# Designing a nanobody against a SapC family protein

An arginine on a helix, set beside a cluster of hydrophobic side chains, is the most distinctive residue of this site. The target is a SapC family protein from Alteromonadales, possibly a single domain of it, and the binder is a 126-residue nanobody. Nothing here has been assayed: the structures and all effects on binding are model predictions.

Target: MSNYKALDCVTHQTLKVRNQYGKEFGDNINQVLVFPTEFESLHREYPIFFRHSATAGYYAVCILGFDKSENLFLDNTHWAARYIPAMSMRGPFALQLITNTSDQHTMADPIVMVDIDDARISSEIGEPVFKTHGGYTPYFEQIMQAMQRIHVGSHSAGDFFAMLTKFDLIEPVEIAVNLGQMGTCSMANLFTISRERLAALGAEELHELNGLGLLEHCFAVVSSAGNIAHLVNMKMHSSHSPKL

Starting nanobody: EVQLVESGGGLVQAGDSLRLSCTASGRTLSSAFVAWFRQAPGKEREFVSVINLSDGATDYADSVRGRFSISADSAKNTVYLQMNSLKPEDTAVYYCAVSQLSYRVGPYGERDYLHWGQGTQVTVSS

A model of the two together, with the target as the first chain:
């Protein structure tokens, strides 16, 4: 069970965080929630797909592995990629929204929260959060940037999926790959952007998408599907040559 | 600071109904995701149901779909879990959790729920 506390420079003065990735920190996951604010970075290395839930609607994930608990980017304590998804980069930190009781649509500035029971948390080992004389360390400034990408991205994702739905661009998809001697893997209940429908959009539709800054996100998602082959190579090479 | 108190647990027979309540204090639940999780003896905690209080949308684990119903009373700052057609495998401690994160919560991730109740025991005898 998580144990979130508001981050406080007095209470958490000596807080340190292991800037590492691995099964012991819960990074052995085959997908992670991602946001339009990071699609440009993600699409170079990760497949981006959508899922749907009754309570959250459409949301984006990037694929990290095929099997449950598989993250093909984990190499010992290192995440072997040029970009780490913001939801993984943030570690034990999160932003909590403050809702004023008189303002049902107004959001106050978020509170920085830390899960003090997270396996990354230590008082002895890792990167400090606070400088000796106050203020955030360069390490924690990077964490704040990751959380800001999540915060901004969560707002823009609503507009993105609303427009994809308006133009009927979302289609269901299943990932199915043959791994030779390792058998086959499949991932169901995914969605993507239809290449055919995207190519068939008229000038007015394209102008609207581009005017909102959403057209580039569409192409990042479509282009990212080629990264499935990269994941297959990583999985097959890990069985023959697990450390490089 | 929000506090959650579950109530309504107890011992019932298979086929019976039971209604759990989760009441929040210290903060309104509006615009939050509120979920029920459960933990049977010797098992990991699992998702049961969630409600998005901003629009009333709900979802359920496959094991309870069609038998359980989640609802809310915003005036009482309370979320309910109506459990019908109870089975012995529904025996567990039931936990209420609330999320008010800056991003939309996936319905099944425990990490995305900031505040938890202490739990209420439900026991279904055969």
């Amino acid at each position: 069970m998580s144990n979130y506390k508001a981050l406080d420079c007095v209470t958490h003065q000596t807080l340190k965080v292991r800037n590492q990735y691995g099964k012991e920190f819960g990074d052995n996951i085959n997908q992670v929630l991602v946001f339009p604010t990071e699609f440009e970075s993600l699409h170079r290395e990760y497949p981006i797909f959508f899922r749907h839930s009754a309570t959250a609607g459409y949301y984006a994930v990037c694929i990290l592995g095929f099997d449950k608990s598989e993250n093909l980017f984990l190499d010992n304590t290192h995440w072997a990629a040029r970009y780490i998804p913001a939801m993984s980069m943030r570690g034990p930190f999160a932003l909590q929204l403050i809702t004023n009781t008189s303002d049902q649509h107004t959001m106050a500035d978020p509170i920085v929260m830390v899960d003090i029971d997270d396996a990354r948390i230590s008082s002895e080992i890792g990167e400090p959060v606070f400088k000796t004389h106050g203020g955030y360390t360069p390490y924690f400034e990077q964490i704040m940037q990751a959380m800001q990408r999540i915060h901004v991205g969560s707002h823009s994702a609503g507009d993105f999926f609303a427009m994809l739905t308006k133009f009927d661009l979302i289609e269901p998809v299943e990932i199915a790959v043959n791994l030779g001697q390792m058998g086959t893997c499949s991932m169901a209940n995914l969605f993507t952007i239809s290449r055919e429908r995207l190519a068939a959009l008229g000038a007015e539709e394209l102008h609207e998408l581009n005017g909102l800054g959403l057209l580039e996100h569409c192409f990042a998602v479509v282009s990212s599907a080629g990264n499935i082959a990269h994941l297959v190579n990583m999985k097959m090479h890990s069985s023959h040559s697990p450390k490089l | 600071e929000v506090q959650l108190v579950e109530s309504g647990g107890g011992l019932v027979q298979a086929g019976d109904s039971l209604r759990l309540s989760c009441t929040a204090s210290g903060r309104t639940l509006s615009s939050a995701f509120v979920a029920w999780f459960r933990q049977a003896p010797g098992k990991e905690r699992e998702f049961v149901s969630v409600i998005n209080l901003s629009d009333g949308a709900t979802d359920y684990a496959d094991s309870v779909r069609g038998r359980f119903s989640i609802s809310a009373d915003s005036a009482k700052n309370t979320v309910y879990l109506q459990m019908n057609s109870l089975k012995p495998e529904d025996t567990a401690v039931y936990y209420c959790a609330v999320s008010q994160l800056s991003y939309r919560v996936g319905p099944y991730g425990e990490r995305d729920y900031l505040h938890w109740g202490q739990g209420t025991q439900v026991t279904v005898s055969s």

Numbering runs sequentially along each chain rather than following an antibody scheme. That arginine is target R90. At the start it hydrogen bonds to binder Y103, a CDR3 residue that also rests against target L33, F35, M87 and I150. Binder CDR1 and CDR2 gather around target T55, while the framework meets target M1. Every edit is in the binder, and each variant is built on the running best and compared with it.

## 1. R111->L + D112->H

This double substitution in CDR3 is predicted to reduce affinity for the target. Binder D112 loses its salt bridge with target R90, and position 111 loses hydrogen bonds to target Y4 and G91. Neither replacement makes a steady contact. Removing R111 also takes a positive charge away from R90, but any relief apparently fails to cover the losses. The start remains the running best.

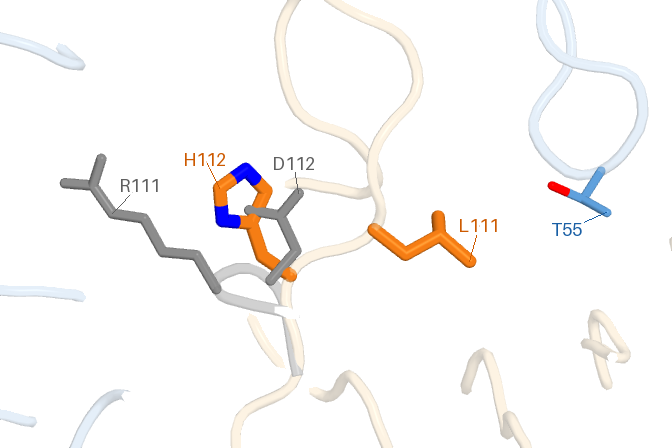
R111->L + D112->H near target T55, with the old binder laid onto the new pose, old side chains in gray, new ones in orange and target residues in blue. In every panel, a dashed line is a polar contact in that particular model; some don't hold up in repeat predictions, and the text doesn't count them.

## 2. L29->S + R104->K

Predicted engagement of the target intensifies with this variant. The contacts do little to explain why. In CDR1, L29 has no steady partner and S29 only grazes target L97 and T99. In CDR3, K104 brushes target L33 and A56 much as arginine does. Both edits are carried forward.

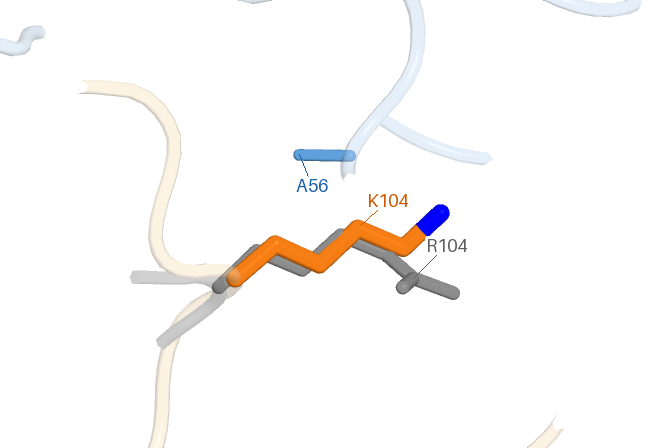
R104->K beside target A56.

## 3. R27->K + V50->I + A57->V

From what the model says, this trio likely has no real effect on binding. In CDR1, lysine gives up the arginine's contact with target I98 and hydrogen bond to the T99 backbone, though it still lies against T99. The larger CDR2 side chains stay on target T55, and V57 also reaches A54. Small gains and losses may cancel, and the edits are dropped.

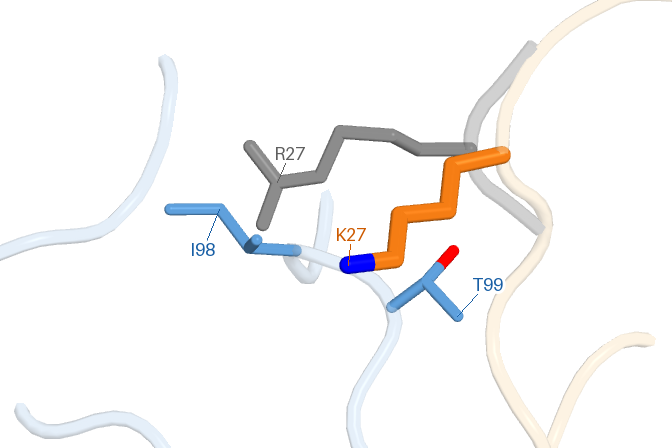
R27->K with target I98 and T99.

## 4. F33->Y + S102->D + P107->E

These substitutions are predicted to enhance affinity. In CDR1, Y33 adds a hydrogen bond to the backbone of target T55. In CDR3, D102 gains a hydrogen bond to target H151, although the serine's backbone pairing with target L95 disappears. Where P107 only skims target Y59, E107 hydrogen bonds to it and forms a salt bridge with target R51.

Each new side chain finds a polar partner, and the carboxylates suit a histidine and an arginine well. The credit cannot be divided among them, and all three join the running best.

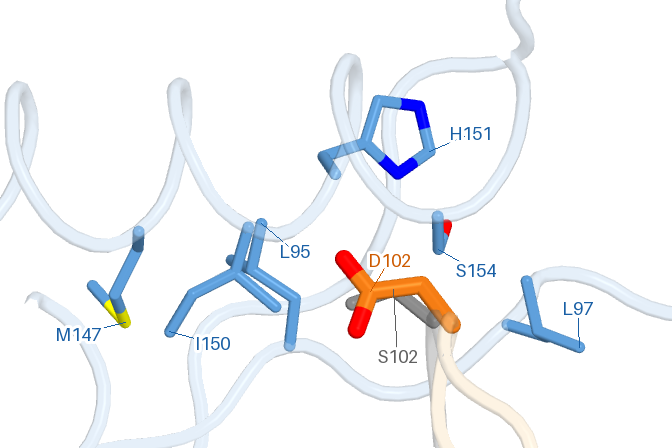
S102->D among target L95, L97, I150, H151 and S154.

## 5. G106->S + Y113->F

The variant's computed engagement of the target strengthens. In CDR3, S106 sits against target Y59, replacing the glycine's backbone hydrogen bond to it. F113 makes a backbone hydrogen bond to target S2, where the tyrosine makes only light contact.

Elsewhere, binder R111 bonds through its backbone to target Y4 and binder D102 settles against target L95, while binder K104 loses a bond to target A56. The benefit may come from better seating of the loop along the target's N-terminus. Both edits are kept.

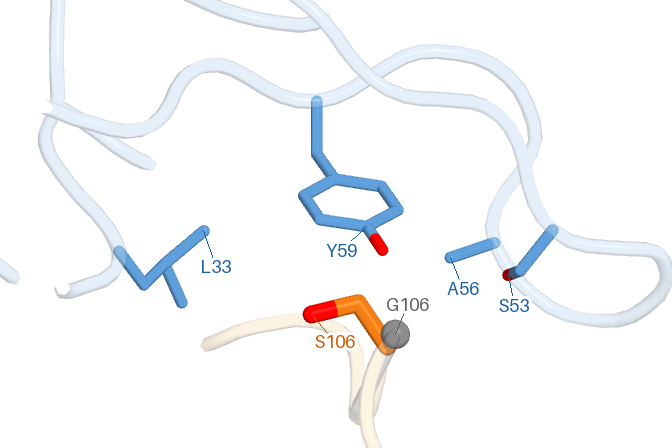
G106->S with target L33, S53, A56 and Y59.

## 6. T28->I + G109->K

The model suggests this pair leaves binding essentially unchanged. CDR1 position 28 only grazes target T99 as either residue, and CDR3 position 109 has no steady partner before or after. Binder F113 and W116 lose their hydrogen bonds to target S2 at no evident net cost. Neither edit is kept.

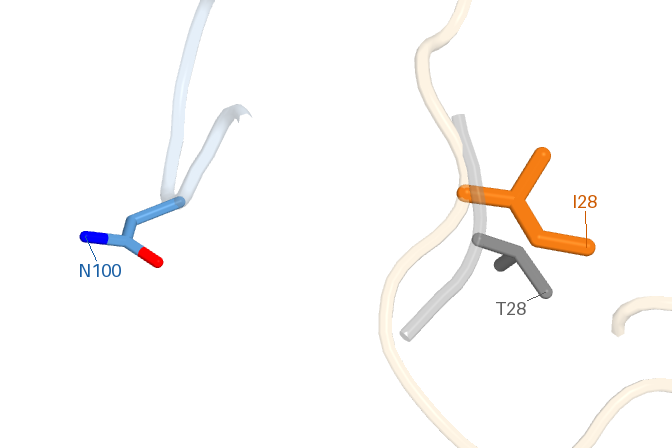
T28->I near target N100.

## 7. T28->V + Y108->F

The paired substitutions lower the predicted affinity. Binder Y108, in CDR3, hydrogen bonds to target T55, whereas phenylalanine lacks the hydroxyl and hardly reaches it. V28 loses the threonine's faint contacts with target T99 and N100. Since isoleucine at 28 is tolerated in variant 6, the missing hydroxyl is the likelier cause. The running best stands.

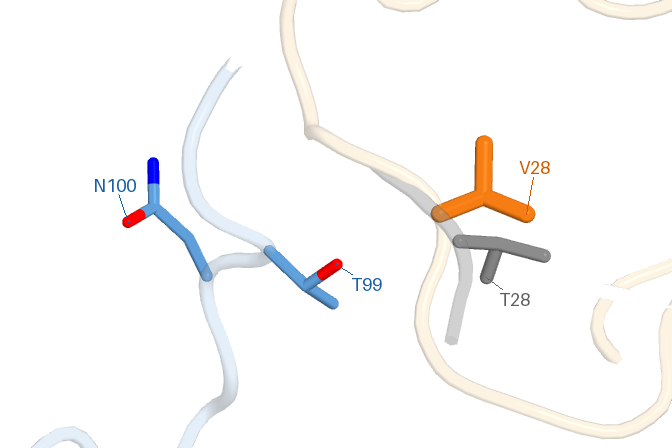
T28->V beside target T99 and N100.

## 8. S30->Y + D59->E + D102->P

Modelled engagement wanes sharply. Y30, like the serine, only brushes target T99, and in CDR2, E59 gains a hydrogen bond to the target A54 backbone. P102 stays against target L97 and H151 but cannot hydrogen bond to the histidine.

Further along, binder E107 loses its bonds to target R51 and Y59, and binder Y103 no longer leans on target R90. Proline's constrained backbone may disturb the whole loop, though the edits are not separated. All are discarded.

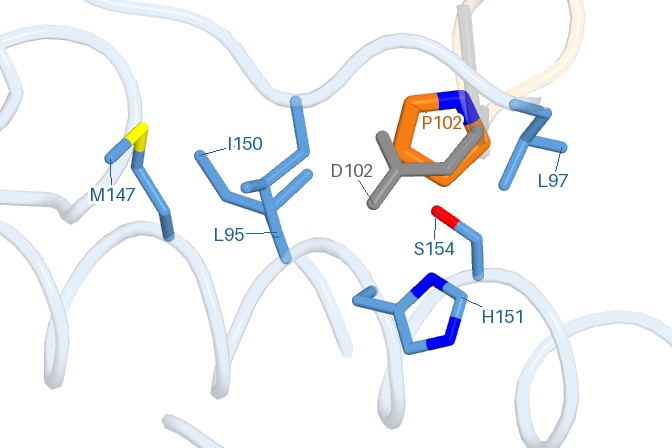
D102->P surrounded by target L95, L97, H151 and S154.

## 9. R27->L + Y33->Q

Going by the model, these CDR1 edits likely make little difference to binding. L27 loses a marginal contact with target I98, and Q33 gives up the tyrosine's hydrogen bond and close fit to target T55. Meanwhile binder T28 picks up hydrogen bonds to target Q96 and the L97 backbone, which may compensate. Y33 therefore looks replaceable in this setting, but the running best is unchanged.

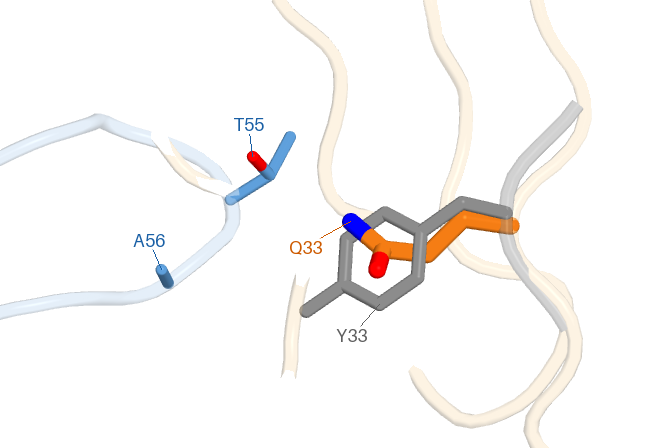
Y33->Q next to target T55 and A56.

## 10. R27->K + Y108->E

These substitutions are predicted to reduce affinity greatly. K27 loses only a light touch on target I98. E108 loses the bond to target T55 and finds no steady replacement, and its neighbor, binder E107, lets go of target R51 and Y59.

Position 27 changes in variants 3 and 9 without net harm, so suspicion falls on 108. Glutamate there removes the ring and puts two negative charges side by side, possibly unsettling the loop. The pair is dropped.

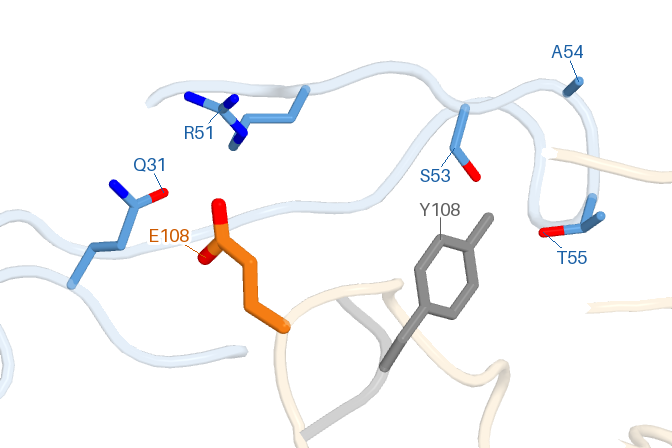
R27->K + Y108->E, seen at position 108 with target R51, S53, A54 and T55.

## 11. D102->W + V105->F

Predicted engagement falls steeply for this CDR3 variant. W102 reaches target I150 in addition to L95, L97 and H151, but loses the hydrogen bond to H151. F105 merely skims target S53, T55 and A56. Again binder E107 parts from target R51 and Y59. The added bulk plausibly displaces the loop, costing more than the extra hydrophobic contact returns. Neither edit survives.

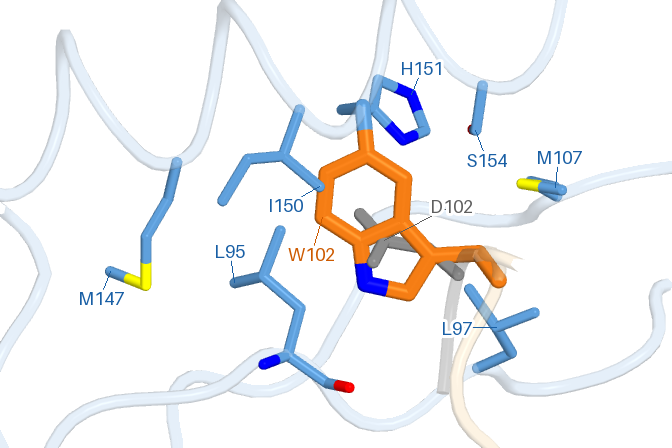
D102->W among target L95, L97, I150, H151 and S154.

## 12. T28->I + S31->R + G109->K

By the model's account, binding likely stays about the same. This is variant 6 plus an arginine in CDR1, which only brushes target L97 and Q104. I28 remains peripheral, K109 has no steady partner, and the bonds to target S2 again disappear. These positions seem tolerant, and the running best stays.

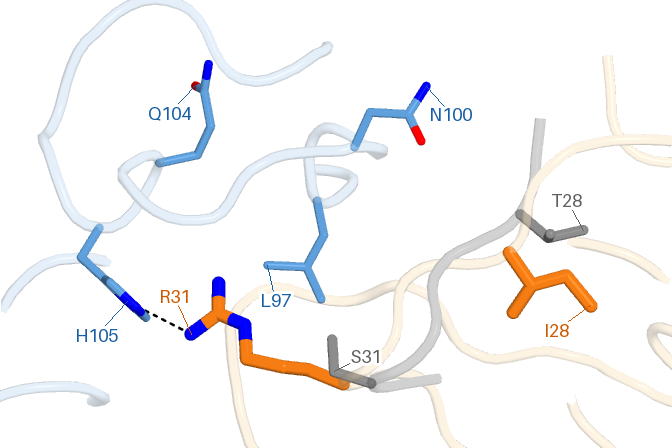
S31->R + T28->I with target L97, N100, Q104 and H105.

## 13. S30->T + R111->N

The two substitutions cause a large drop in predicted affinity. T30 loses just a faint contact with target T99. N111 keeps the backbone bond to target Y4, but the shorter side chain no longer bonds to the target G91 backbone. The pose shifts, and binder E107 loses its salt bridge with target R51.

Together with variant 1, this suggests that binder R111 helps anchor the loop despite lying near the like charge of target R120. The edits are set aside.

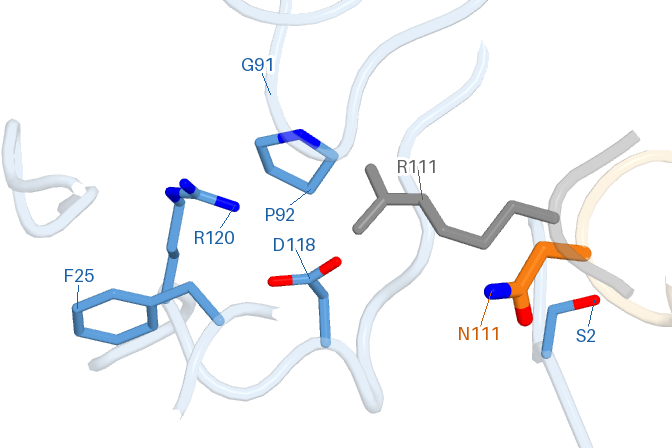
R111->N with target S2, G91, P92, D118 and R120.

## 14. L101->Y + D102->V

Engagement is predicted to weaken. In CDR3, Y101 makes firmer contact with target A94 than leucine does. V102 restores the backbone pairing with target L95 and reaches P110, but cannot hydrogen bond to H151. Binder R111 and F113 also lose their backbone bonds to target Y4 and S2. The new contacts apparently do not repay these losses, and the running best holds.

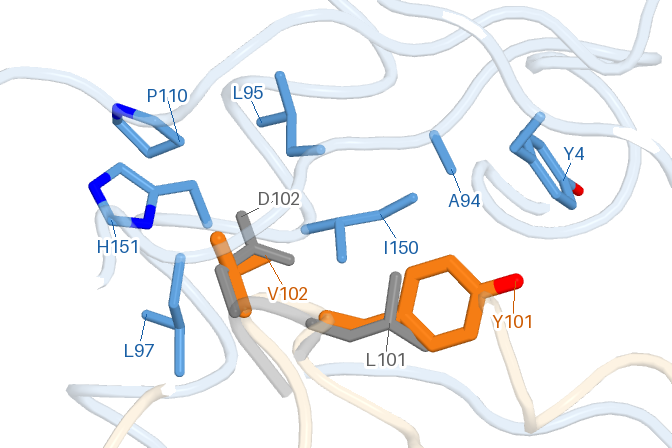
L101->Y + D102->V with target A94, L95, L97, P110 and H151.

## 15. L101->G + D102->P

From what the model says, this pair likely diminishes binding severely. G101 only grazes target L95 and L97. P102 adds contact with target I150 but forfeits the H151 hydrogen bond, and the backbone bonds to target Y4 and S2 vanish. A flexible glycine beside a rigid proline may reshape the loop. These edits are dropped too.

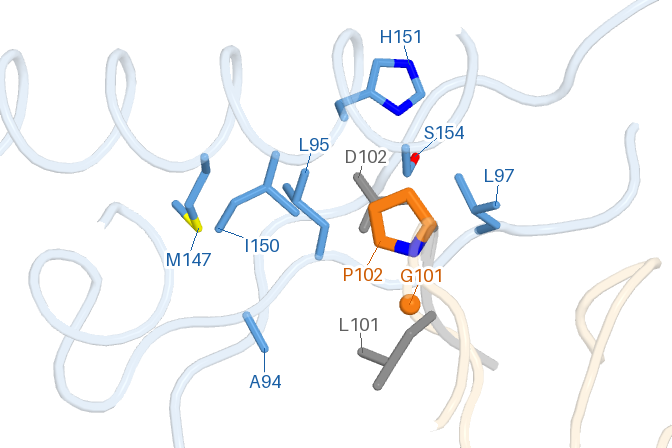
L101->G + D102->P among target A94, L95, L97, I150 and H151.

## The overall best

Variant 5 is the best design, carrying L29->S + F33->Y + S102->D + R104->K + G106->S + P107->E + Y113->F. It is predicted to bind far better than the start, and its modelled interface is confident.

Final nanobody: EVQLVESGGGLVQAGDSLRLSCTASGRTSSSAYVAWFRQAPGKEREFVSVINLSDGATDYADSVRGRFSISADSAKNTVYLQMNSLKPEDTAVYYCAVSQLDYKVSEYGERDFLHWGQGTQVTVSS

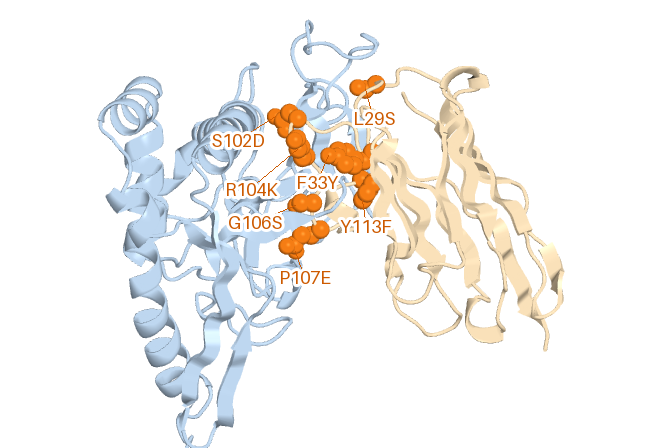
The whole final complex, with the target in pale blue, the binder in pale orange and side chains that differ from the start as orange spheres.

## What this target wants

The predictions favor an interface carried mainly by CDR3. Binder Y103, never edited, places an aromatic ring in the hydrophobic cluster and hydrogen bonds to target R90. Around it, they favor a small polar side chain at binder 102, particularly aspartate facing target H151, and glutamate at 107 for target R51 and Y59. They also favor tyrosine at 108 for target T55 and arginine at 111 for the target G91 backbone.

The changes to avoid are proline or hydrophobic residues at binder 102, loss of the hydroxyl at 108, and shorter side chains at 111. Each is tested only alongside other edits, so these remain inferences. Binder positions 27, 28, 31 and 109 look more forgiving. Most of the steepest predicted losses break the salt bridge from binder E107 to target R51 without editing E107 itself, so check how the entire loop sits after any change.